# Fitting a nanobody to the DnaA C-terminal domain

A phenylalanine on a helix near the start of our target is the landmark of this site, with aliphatic and polar side chains around it. The target is a chromosomal replication initiator DnaA C-terminal domain-containing protein, and our binder is a nanobody.

Target sequence: MCKADIFNEIIQVVSRETEIAPKVILSGSKEAEVVDARYLLVYFLFKEGFYPSQIASLVGKTKRAVNYMLSNFSSRVRCGKMMGIYRERIGNELGKN

Starting nanobody: QLQLVESGGGLVQAGGSMRLSCAASGTISDYLMGWHRQAPGKQRELVARIFVEYGVYDDSVKGRFTISRDNTKNTVYLQMNSLKVEDTAVYYCAANGLGGSLDDTSEVDYWGQGTQVTVSS

A model of the two together, with the target as the first chain:
């Protein structure tokens, strides 16, 4: 599966599970639910082998912002009930492939 | 080895529209594609980028510009609406094979030669 197919699969699954449209996930919105979806997108892109600089370009963030999001992801999962649920659902859906 | 050729630039009145095209010499489906611009006396800056069907825009052009691609024609487009005098610049097509950022011009793998867009008041 090429990088384009992997990216499209991840953003579509994140969008479906969080109920946030891809366009909104990739926007500059600071709404809590949108920010959570963006964290999930960044996390799963990294887990699937995208480098932080690639992720930054794809989501319109700086490399520093992406690294911050990756380093803080575990804390957000521990503190947010829905984040843990989304992570497990998205992970299971991507694992079916 | 990827060659990029821009077209569609020219003179347009403020408030008008223009569509730029960037023809690539090979398959672009797995490339991060983008448009940069360089105004007189300024540094080249990223305007918009696209991967797959998802575009991301600089705040100065959000809502006015739309980036798109046609992988069957190996072509990227920039539709520019509601043009302003400050949009006057040479516009460059850019491509990365996902090894770097289009935000950092030193990391861009391939550049086009540029096409002039001039917006008159």
């Amino acid at each position: 599966m090429c990088k384009a197919d992997i990216f499209n699969e991840i953003i579509q699954v994140v969008s479906r599970e969080t109920e946030i449209a891809p366009k909104v996930i990739l926007s500059g919105s600071k709404e809590a639910e949108v920010v959570d979806a963006r964290y999930l997108l960044v996390y799963f892109l990294f887990k699937e082998g995208f480098y932080p600089s690639q992720i930054a370009s794809l989501v319109g963030k700086t490399k520093r912002a992406v690294n911050y999001m990756l380093s803080n992801f575990s804390s957000r999962v521990r503190c947010g009930k829905m984040m843990g649920i989304y992570r497990e659902r998205i992970g299971n859906e991507l694992g079916k492939n | 080895q990827l060659q990029l050729v821009e077209s569609g630039g020219g003179l347009v009145q403020a408030g008008g529209s223009m569509r730029l095209s960037c023809a690539a010499s090979g398959t672009i489906s797995d490339y991060l594609m983008g448009w940069h611009r360089q105004a007189p006396g300024k540094q080249r800056e990223l305007v918009a980028r696209i991967f797959v069907e998802y575009g991301v825009y600089d705040d100065s052009v959000k809502g006015r510009f739309t980036i798109s691609r046609d992988n069957t024609k190996n072509t990227v487009y920039l539709q520019m609406n509601s043009l302003k005098v400050e949009d006057t610049a040479v516009y460059y097509c850019a491509a990365n094979g996902l090894g770097g950022s289009l935000d950092d011009t030193s990391e861009v793998d391939y550049w086009g030669q540029g096409t002039q867009v001039t917006v008159s008041s």

Every structure and every shift in binding here is computed, not measured. Numbering runs sequentially along each chain, with no antibody scheme. Each design is made from, and compared with, the best so far, which we call the parent.

## 1. Y54R

A note on Y54R: predicted binding goes down sharply. In the parent, Tyr54 of CDR2 lies against the target's Phe7, Ile11, Pro22 and Leu26 and hydrogen-bonds to Asn8 and Gln12. Arginine yields no reliable pose, plausibly because its charge suits this greasy patch poorly.

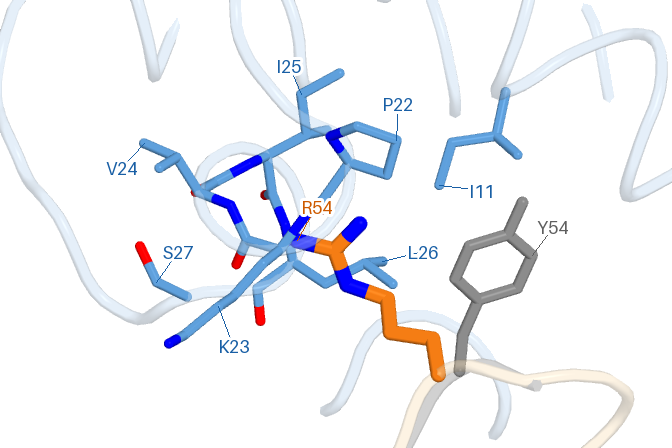
Y54R laid onto the parent's pose, with the old side chain gray, the new one orange, and target residues including Ile11, Pro22 and Leu26 blue. The close-ups each come from a single predicted structure, whose polar contacts are dashed; the description keeps to bonds found in a majority of the models.

## 2. Y54S

If we introduce Y54S, we see much looser predicted binding, and the binder cannot be placed with confidence. Serine keeps a hydroxyl but presumably lacks the reach and broad surface that tyrosine offers the target's Phe7 and its neighbours. We keep Tyr54.

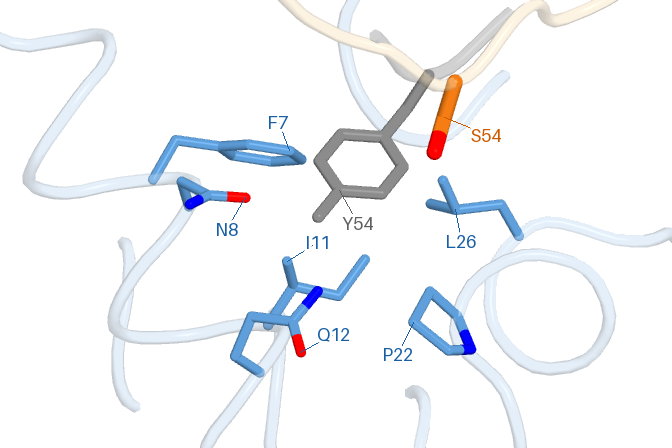
Y54S laid onto the parent's pose, near target Phe7, Asn8, Ile11 and Gln12.

## 3. D30S+G55P

Compared with the parent, D30S+G55P produces looser predicted binding. Asp30 in CDR1 touches the target's Cys2 and hydrogen-bonds to its Ala4 backbone, while Gly55 in CDR2 has no lasting contact. The new pose is uncertain. Serine may forfeit that bond, or proline may strain the loop, and we cannot separate the two.

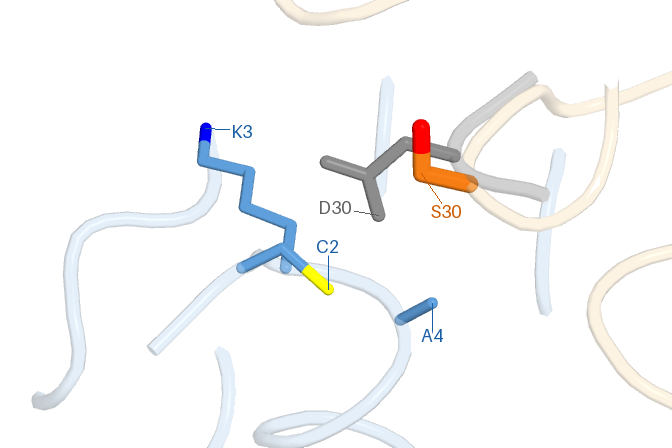
D30S beside target Cys2, Lys3 and Ala4.

## 4. G99L

For G99L, the model reports impaired binding. Gly99 in CDR3 only grazes the target's Ser53 and Gln54, and leucine leaves us without a dependable pose. The loop may need glycine's small size or flexibility.

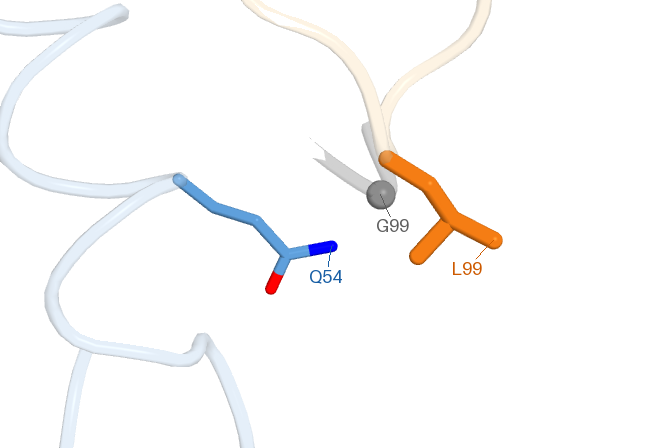
G99L beside target Gln54.

## 5. V52T

Owing to V52T, the modelled complex weakens. Val52 in CDR2 rests on the target's Ala4 and Asn8. Threonine has nearly the same shape, so replacing a methyl with a hydroxyl is the likely cost, although we have no trustworthy pose to check. The starting design remains the parent.

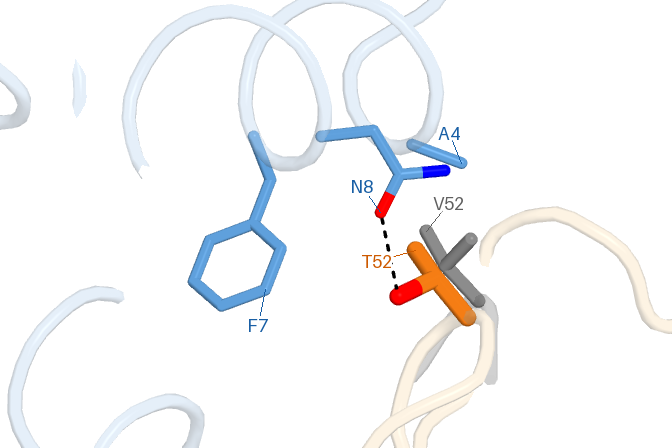
V52T beside target Ala4, Phe7 and Asn8.

## 6. F51Y

A note on F51Y: predicted binding goes up. Phe51 in CDR2 sits against the target's Lys3, Ala4, Phe7 and Leu58. Tyrosine preserves that packing and adds a hydrogen bond to the Ala4 backbone, which probably explains the gain: the ring still fits, and its hydroxyl finds a partner.

Elsewhere, binder Val56 picks up target Val59, while binder Asp30 gives up its own bond to Ala4. This design becomes the parent.

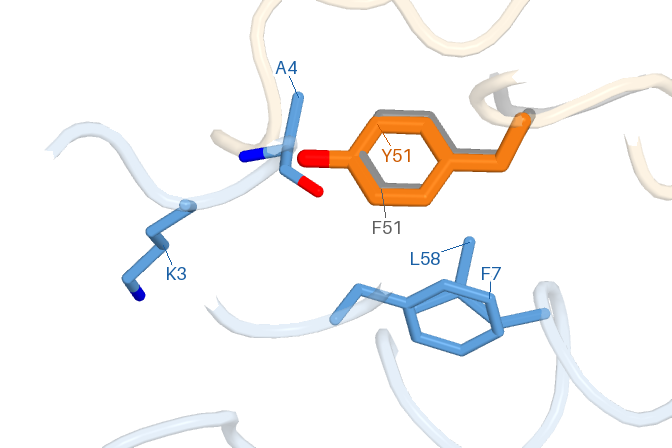
F51Y among target Lys3, Ala4, Phe7 and Leu58.

## 7. S29Y+E53D

If we introduce S29Y+E53D, we see tighter predicted binding. Ser29 in CDR1 merely brushes the target's Ala4, whereas tyrosine covers Cys2 and Ala4 and hydrogen-bonds to Asp5. In CDR2, Glu53 scarcely reaches target Gln12, and aspartate makes no stable contact.

Binder Asp30 also regains its bond to the target's Ala4 backbone, binder Leu98 settles against target Gln54, and binder Val56 leaves target Leu26. The new ring looks like the main contributor, but it is never tested alone. Both substitutions carry forward.

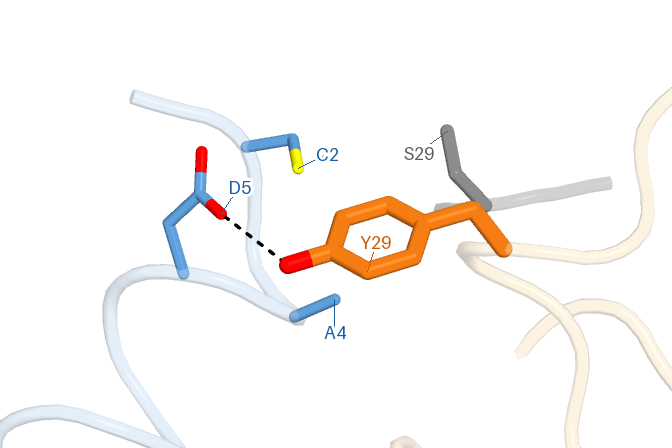
S29Y beside target Cys2, Ala4 and Asp5.

## 8. D30S+D109E

Set against the parent, D30S+D109E produces tighter predicted binding. Binder Ser30 loses aspartate's hydrogen bond and only skims the target's Cys2 and Ala4. Position 109 in CDR3 has no consistent contact before or after, so the local contacts do not explain the gain.

Further off, binder Arg49 gains a hydrogen bond to the target's Leu58 backbone, and binder Val56 and Leu98 gain packing against target Leu26 and Phe50, respectively. We keep both substitutions. This hints that proline was the trouble in design 3, though the background differs.

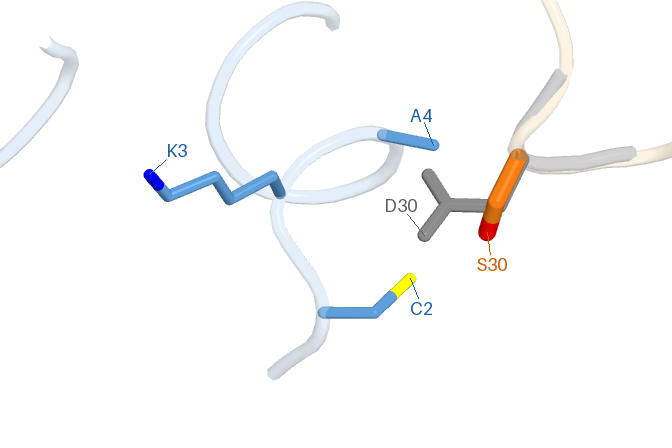
D30S near target Cys2, Lys3 and Ala4.

## 9. S30D+L98H

The model's output for S30D+L98H is impaired binding. Binder Asp30 recovers the bond to the target's Ala4 backbone. In CDR3, however, Leu98 had nestled among target Lys3, Phe50, Gln54 and Leu58, and histidine holds none of them. Binder Leu32 also loses target Ser57, and binder Arg49 its backbone bond. The lost hydrophobic packing probably outweighs the recovered bond, and the parent stands.

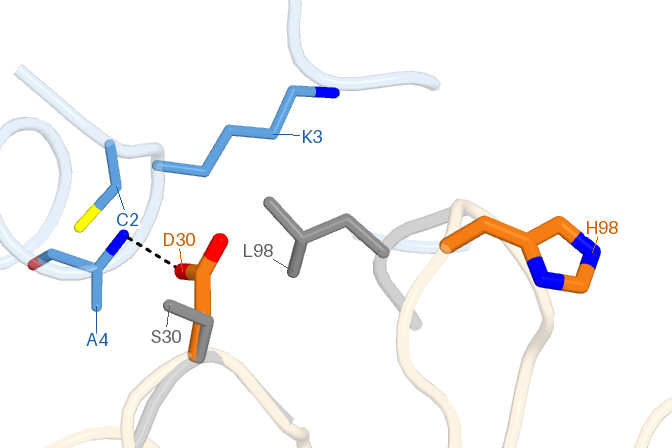
S30D+L98H, with the parent laid onto the new pose, showing target Cys2, Lys3 and Ala4.

## 10. Y51M+G100H

Owing to Y51M+G100H, the modelled complex weakens greatly, and no convincing pose emerges. Methionine has neither the ring that binder Tyr51 lays against target Ala4, Phe7 and Leu58 nor its hydroxyl. Histidine adds bulk in CDR3, where Gly100 just skirts target Ser57. Either substitution could be responsible.

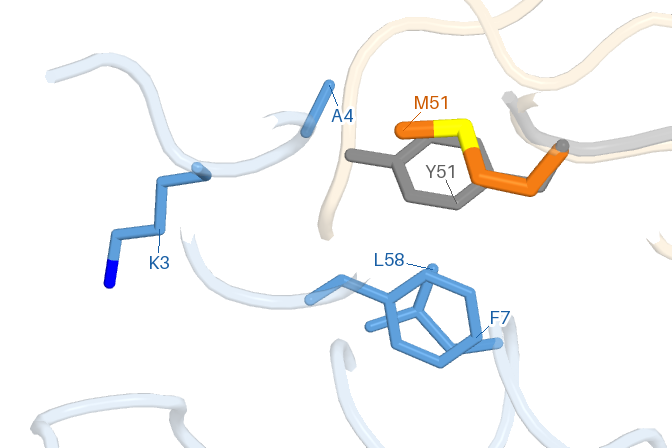
Y51M among target Lys3, Ala4, Phe7 and Leu58.

## 11. S30E

A note on S30E: predicted binding goes up. Where binder Ser30 hardly meets the target's Cys2 and Ala4, glutamate rests against Cys2. No new hydrogen bond or salt bridge appears, so the benefit may come from its longer reach. Glu30 joins the parent.

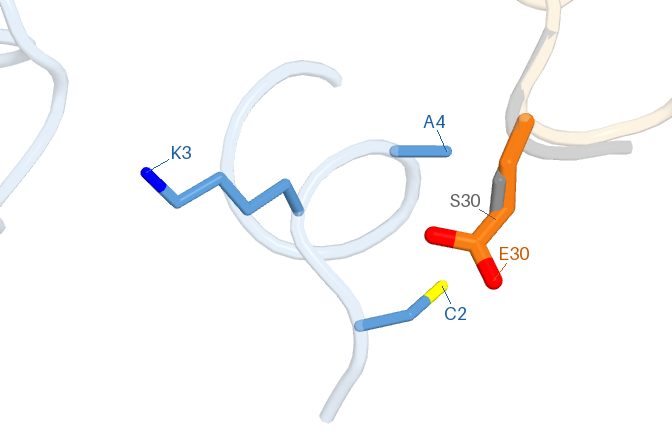
S30E beside target Cys2, Lys3 and Ala4.

## 12. Y54Q

If we introduce Y54Q, we see much looser predicted binding. Glutamine still touches the target's Phe7, Pro22 and Leu26, but it loses Ile11, along with both the packing and the hydrogen bond at Asn8. Taken with arginine and serine, this suggests that hydrogen-bonding groups cannot stand in for a broad aromatic ring.

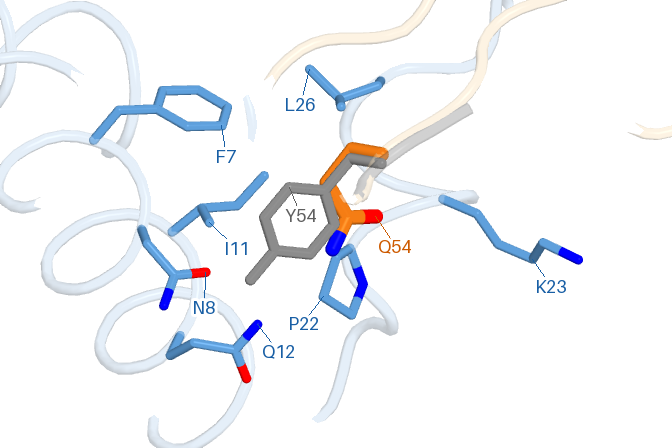
Y54Q among target Phe7, Asn8, Ile11, Pro22 and Leu26.

## 13. L32T+G99N

Compared with the parent, L32T+G99N produces far looser predicted binding. Both original residues hold the target's Ser57, Leu32 of CDR1 by packing and Gly99 through a backbone hydrogen bond. Threonine only grazes target Leu58, and asparagine makes no lasting contact.

Binder Val56 and Leu98 also lose target Leu26 and Phe50, respectively. The disturbance seems to spread across the interface, though we cannot assign it to one substitution.

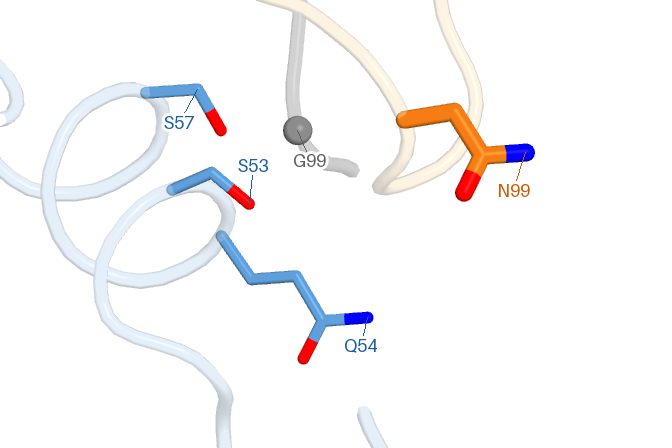
G99N beside target Ser53, Gln54 and Ser57.

## 14. Y51L

For Y51L, the model reports severely impaired binding. Leucine still contacts the target's Ala4, Phe7 and Leu58 but cannot make tyrosine's hydrogen bond. Binder Leu98 gains a backbone bond to target Gln54 while losing Phe50, and binder Leu32 and Arg49 lose their holds on target Ser57 and Leu58. Hydrophobicity alone appears insufficient, perhaps because the ring also helps seat the neighbouring residues.

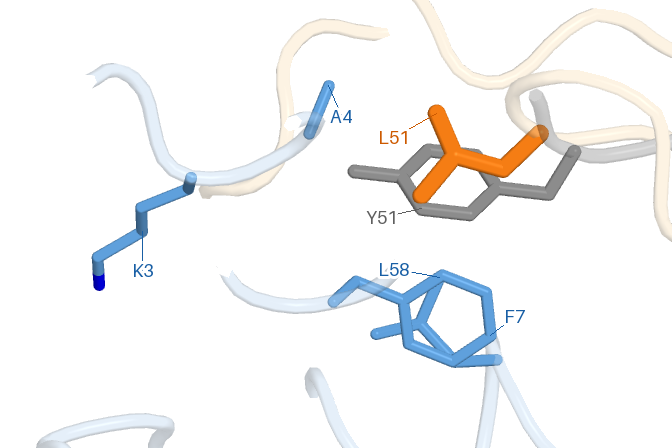
Y51L among target Lys3, Ala4, Phe7 and Leu58.

## 15. R49L+G100Q

Owing to R49L+G100Q, the modelled complex weakens sharply. Arg49 in CDR2 donates a hydrogen bond to the target's Leu58 backbone. Leucine's side chain cannot, and it leans on Ser57 instead. Binder Gln100, like glycine, only brushes that serine.

Binder Val56 gains target Val59, but binder Tyr29 loses target Cys2, and binder Leu32 and Gly99 both release target Ser57. Losing arginine is the likelier cause, although this pair does not isolate it.

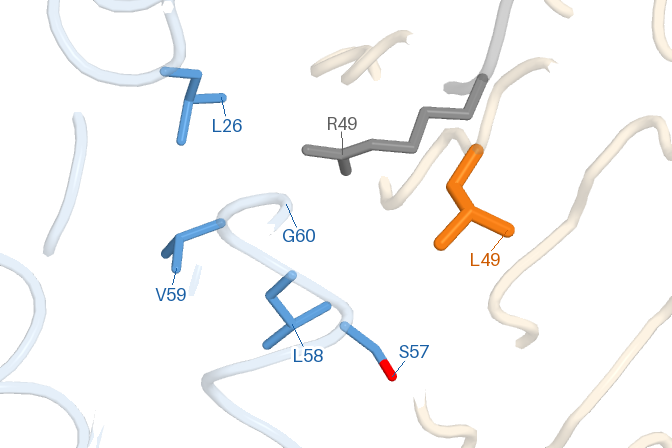
R49L near target Leu26, Ser57, Leu58 and Val59.

## 16. E30D+Y51F

A note on E30D+Y51F: predicted binding goes down. Both positions return to their starting residues. Binder Phe51 keeps the packing on target Ala4, Phe7 and Leu58 but loses the bond to the Ala4 backbone. Binder Asp30 bonds to that backbone instead and still touches target Cys2, while binder Leu98 loses target Phe50. This agrees with design 6 on the hydroxyl's value, though the shorter acid may share the cost.

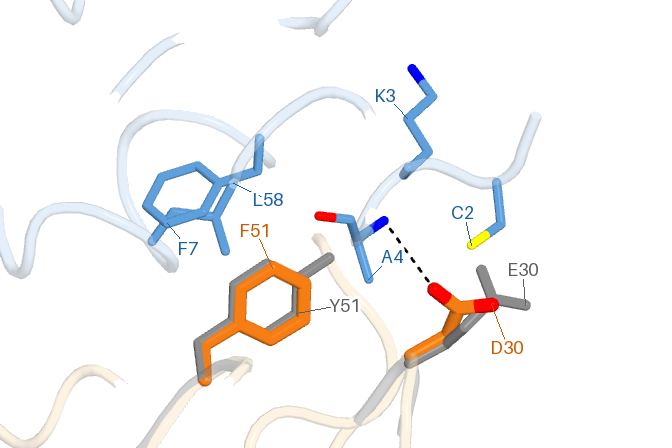
E30D+Y51F near target Cys2, Ala4, Phe7 and Leu58.

## 17. Y51R

If we introduce Y51R, we see much looser predicted binding, with no reliable pose. Binder Tyr51 bonds to the target's Ala4 backbone and lies against Phe7 and Leu58, and a flexible, charged side chain presumably fits poorly in such nonpolar company. We keep the parent.

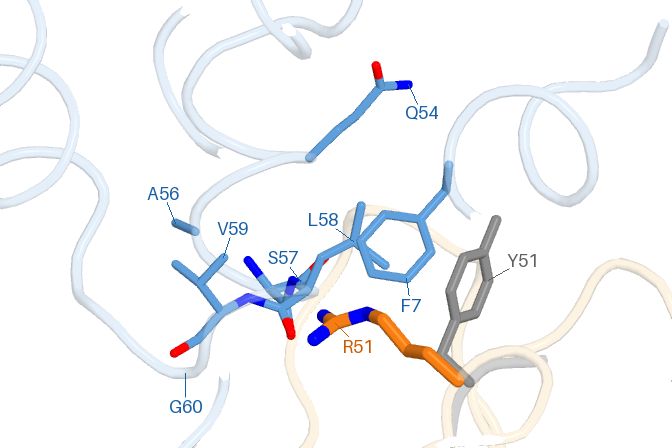
Y51R laid onto the parent's pose, near target Phe7, Gln54, Ser57 and Leu58.

## What this target wants

Design 11 is the best overall. It carries S29Y+D30E+F51Y+E53D+D109E, has a confidently modelled interface, and is predicted to bind far better than the start.

Final nanobody: QLQLVESGGGLVQAGGSMRLSCAASGTIYEYLMGWHRQAPGKQRELVARIYVDYGVYDDSVKGRFTISRDNTKNTVYLQMNSLKVEDTAVYYCAANGLGGSLDDTSEVEYWGQGTQVTVSS

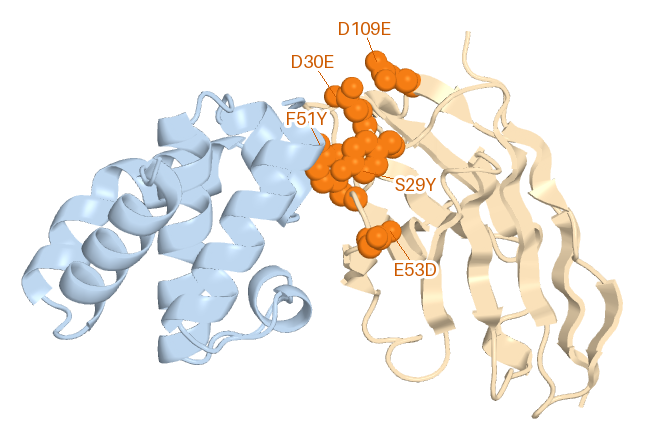
The final complex, with the target pale blue, the binder pale orange, and side chains that differ from the start as orange spheres.

The predictions favor two CDR2 tyrosines around the target's Phe7, each combining ring packing with a hydrogen bond: Tyr51 to the target's Ala4 backbone, and Tyr54 to its Asn8. Between them in the loop, nonpolar Val52 is preferred to threonine. In CDR1, they favor side chains long enough to reach target Cys2, namely Glu30 and, on evidence from a paired substitution, Tyr29.

Along the target's helix from Gln54 to Leu58, they favor keeping binder Leu32 and Leu98 for packing, Arg49 as a hydrogen-bond donor, and a small Gly99, though most of that evidence also comes from pairs. Binder Asp53 and Glu109 come along without any demonstrated role.

The predictions argue most clearly against replacing the rings at binder positions 51 and 54. Even a substitute that touches many of the same target residues, such as Leu51 or Gln54, is expected to bind far more weakly.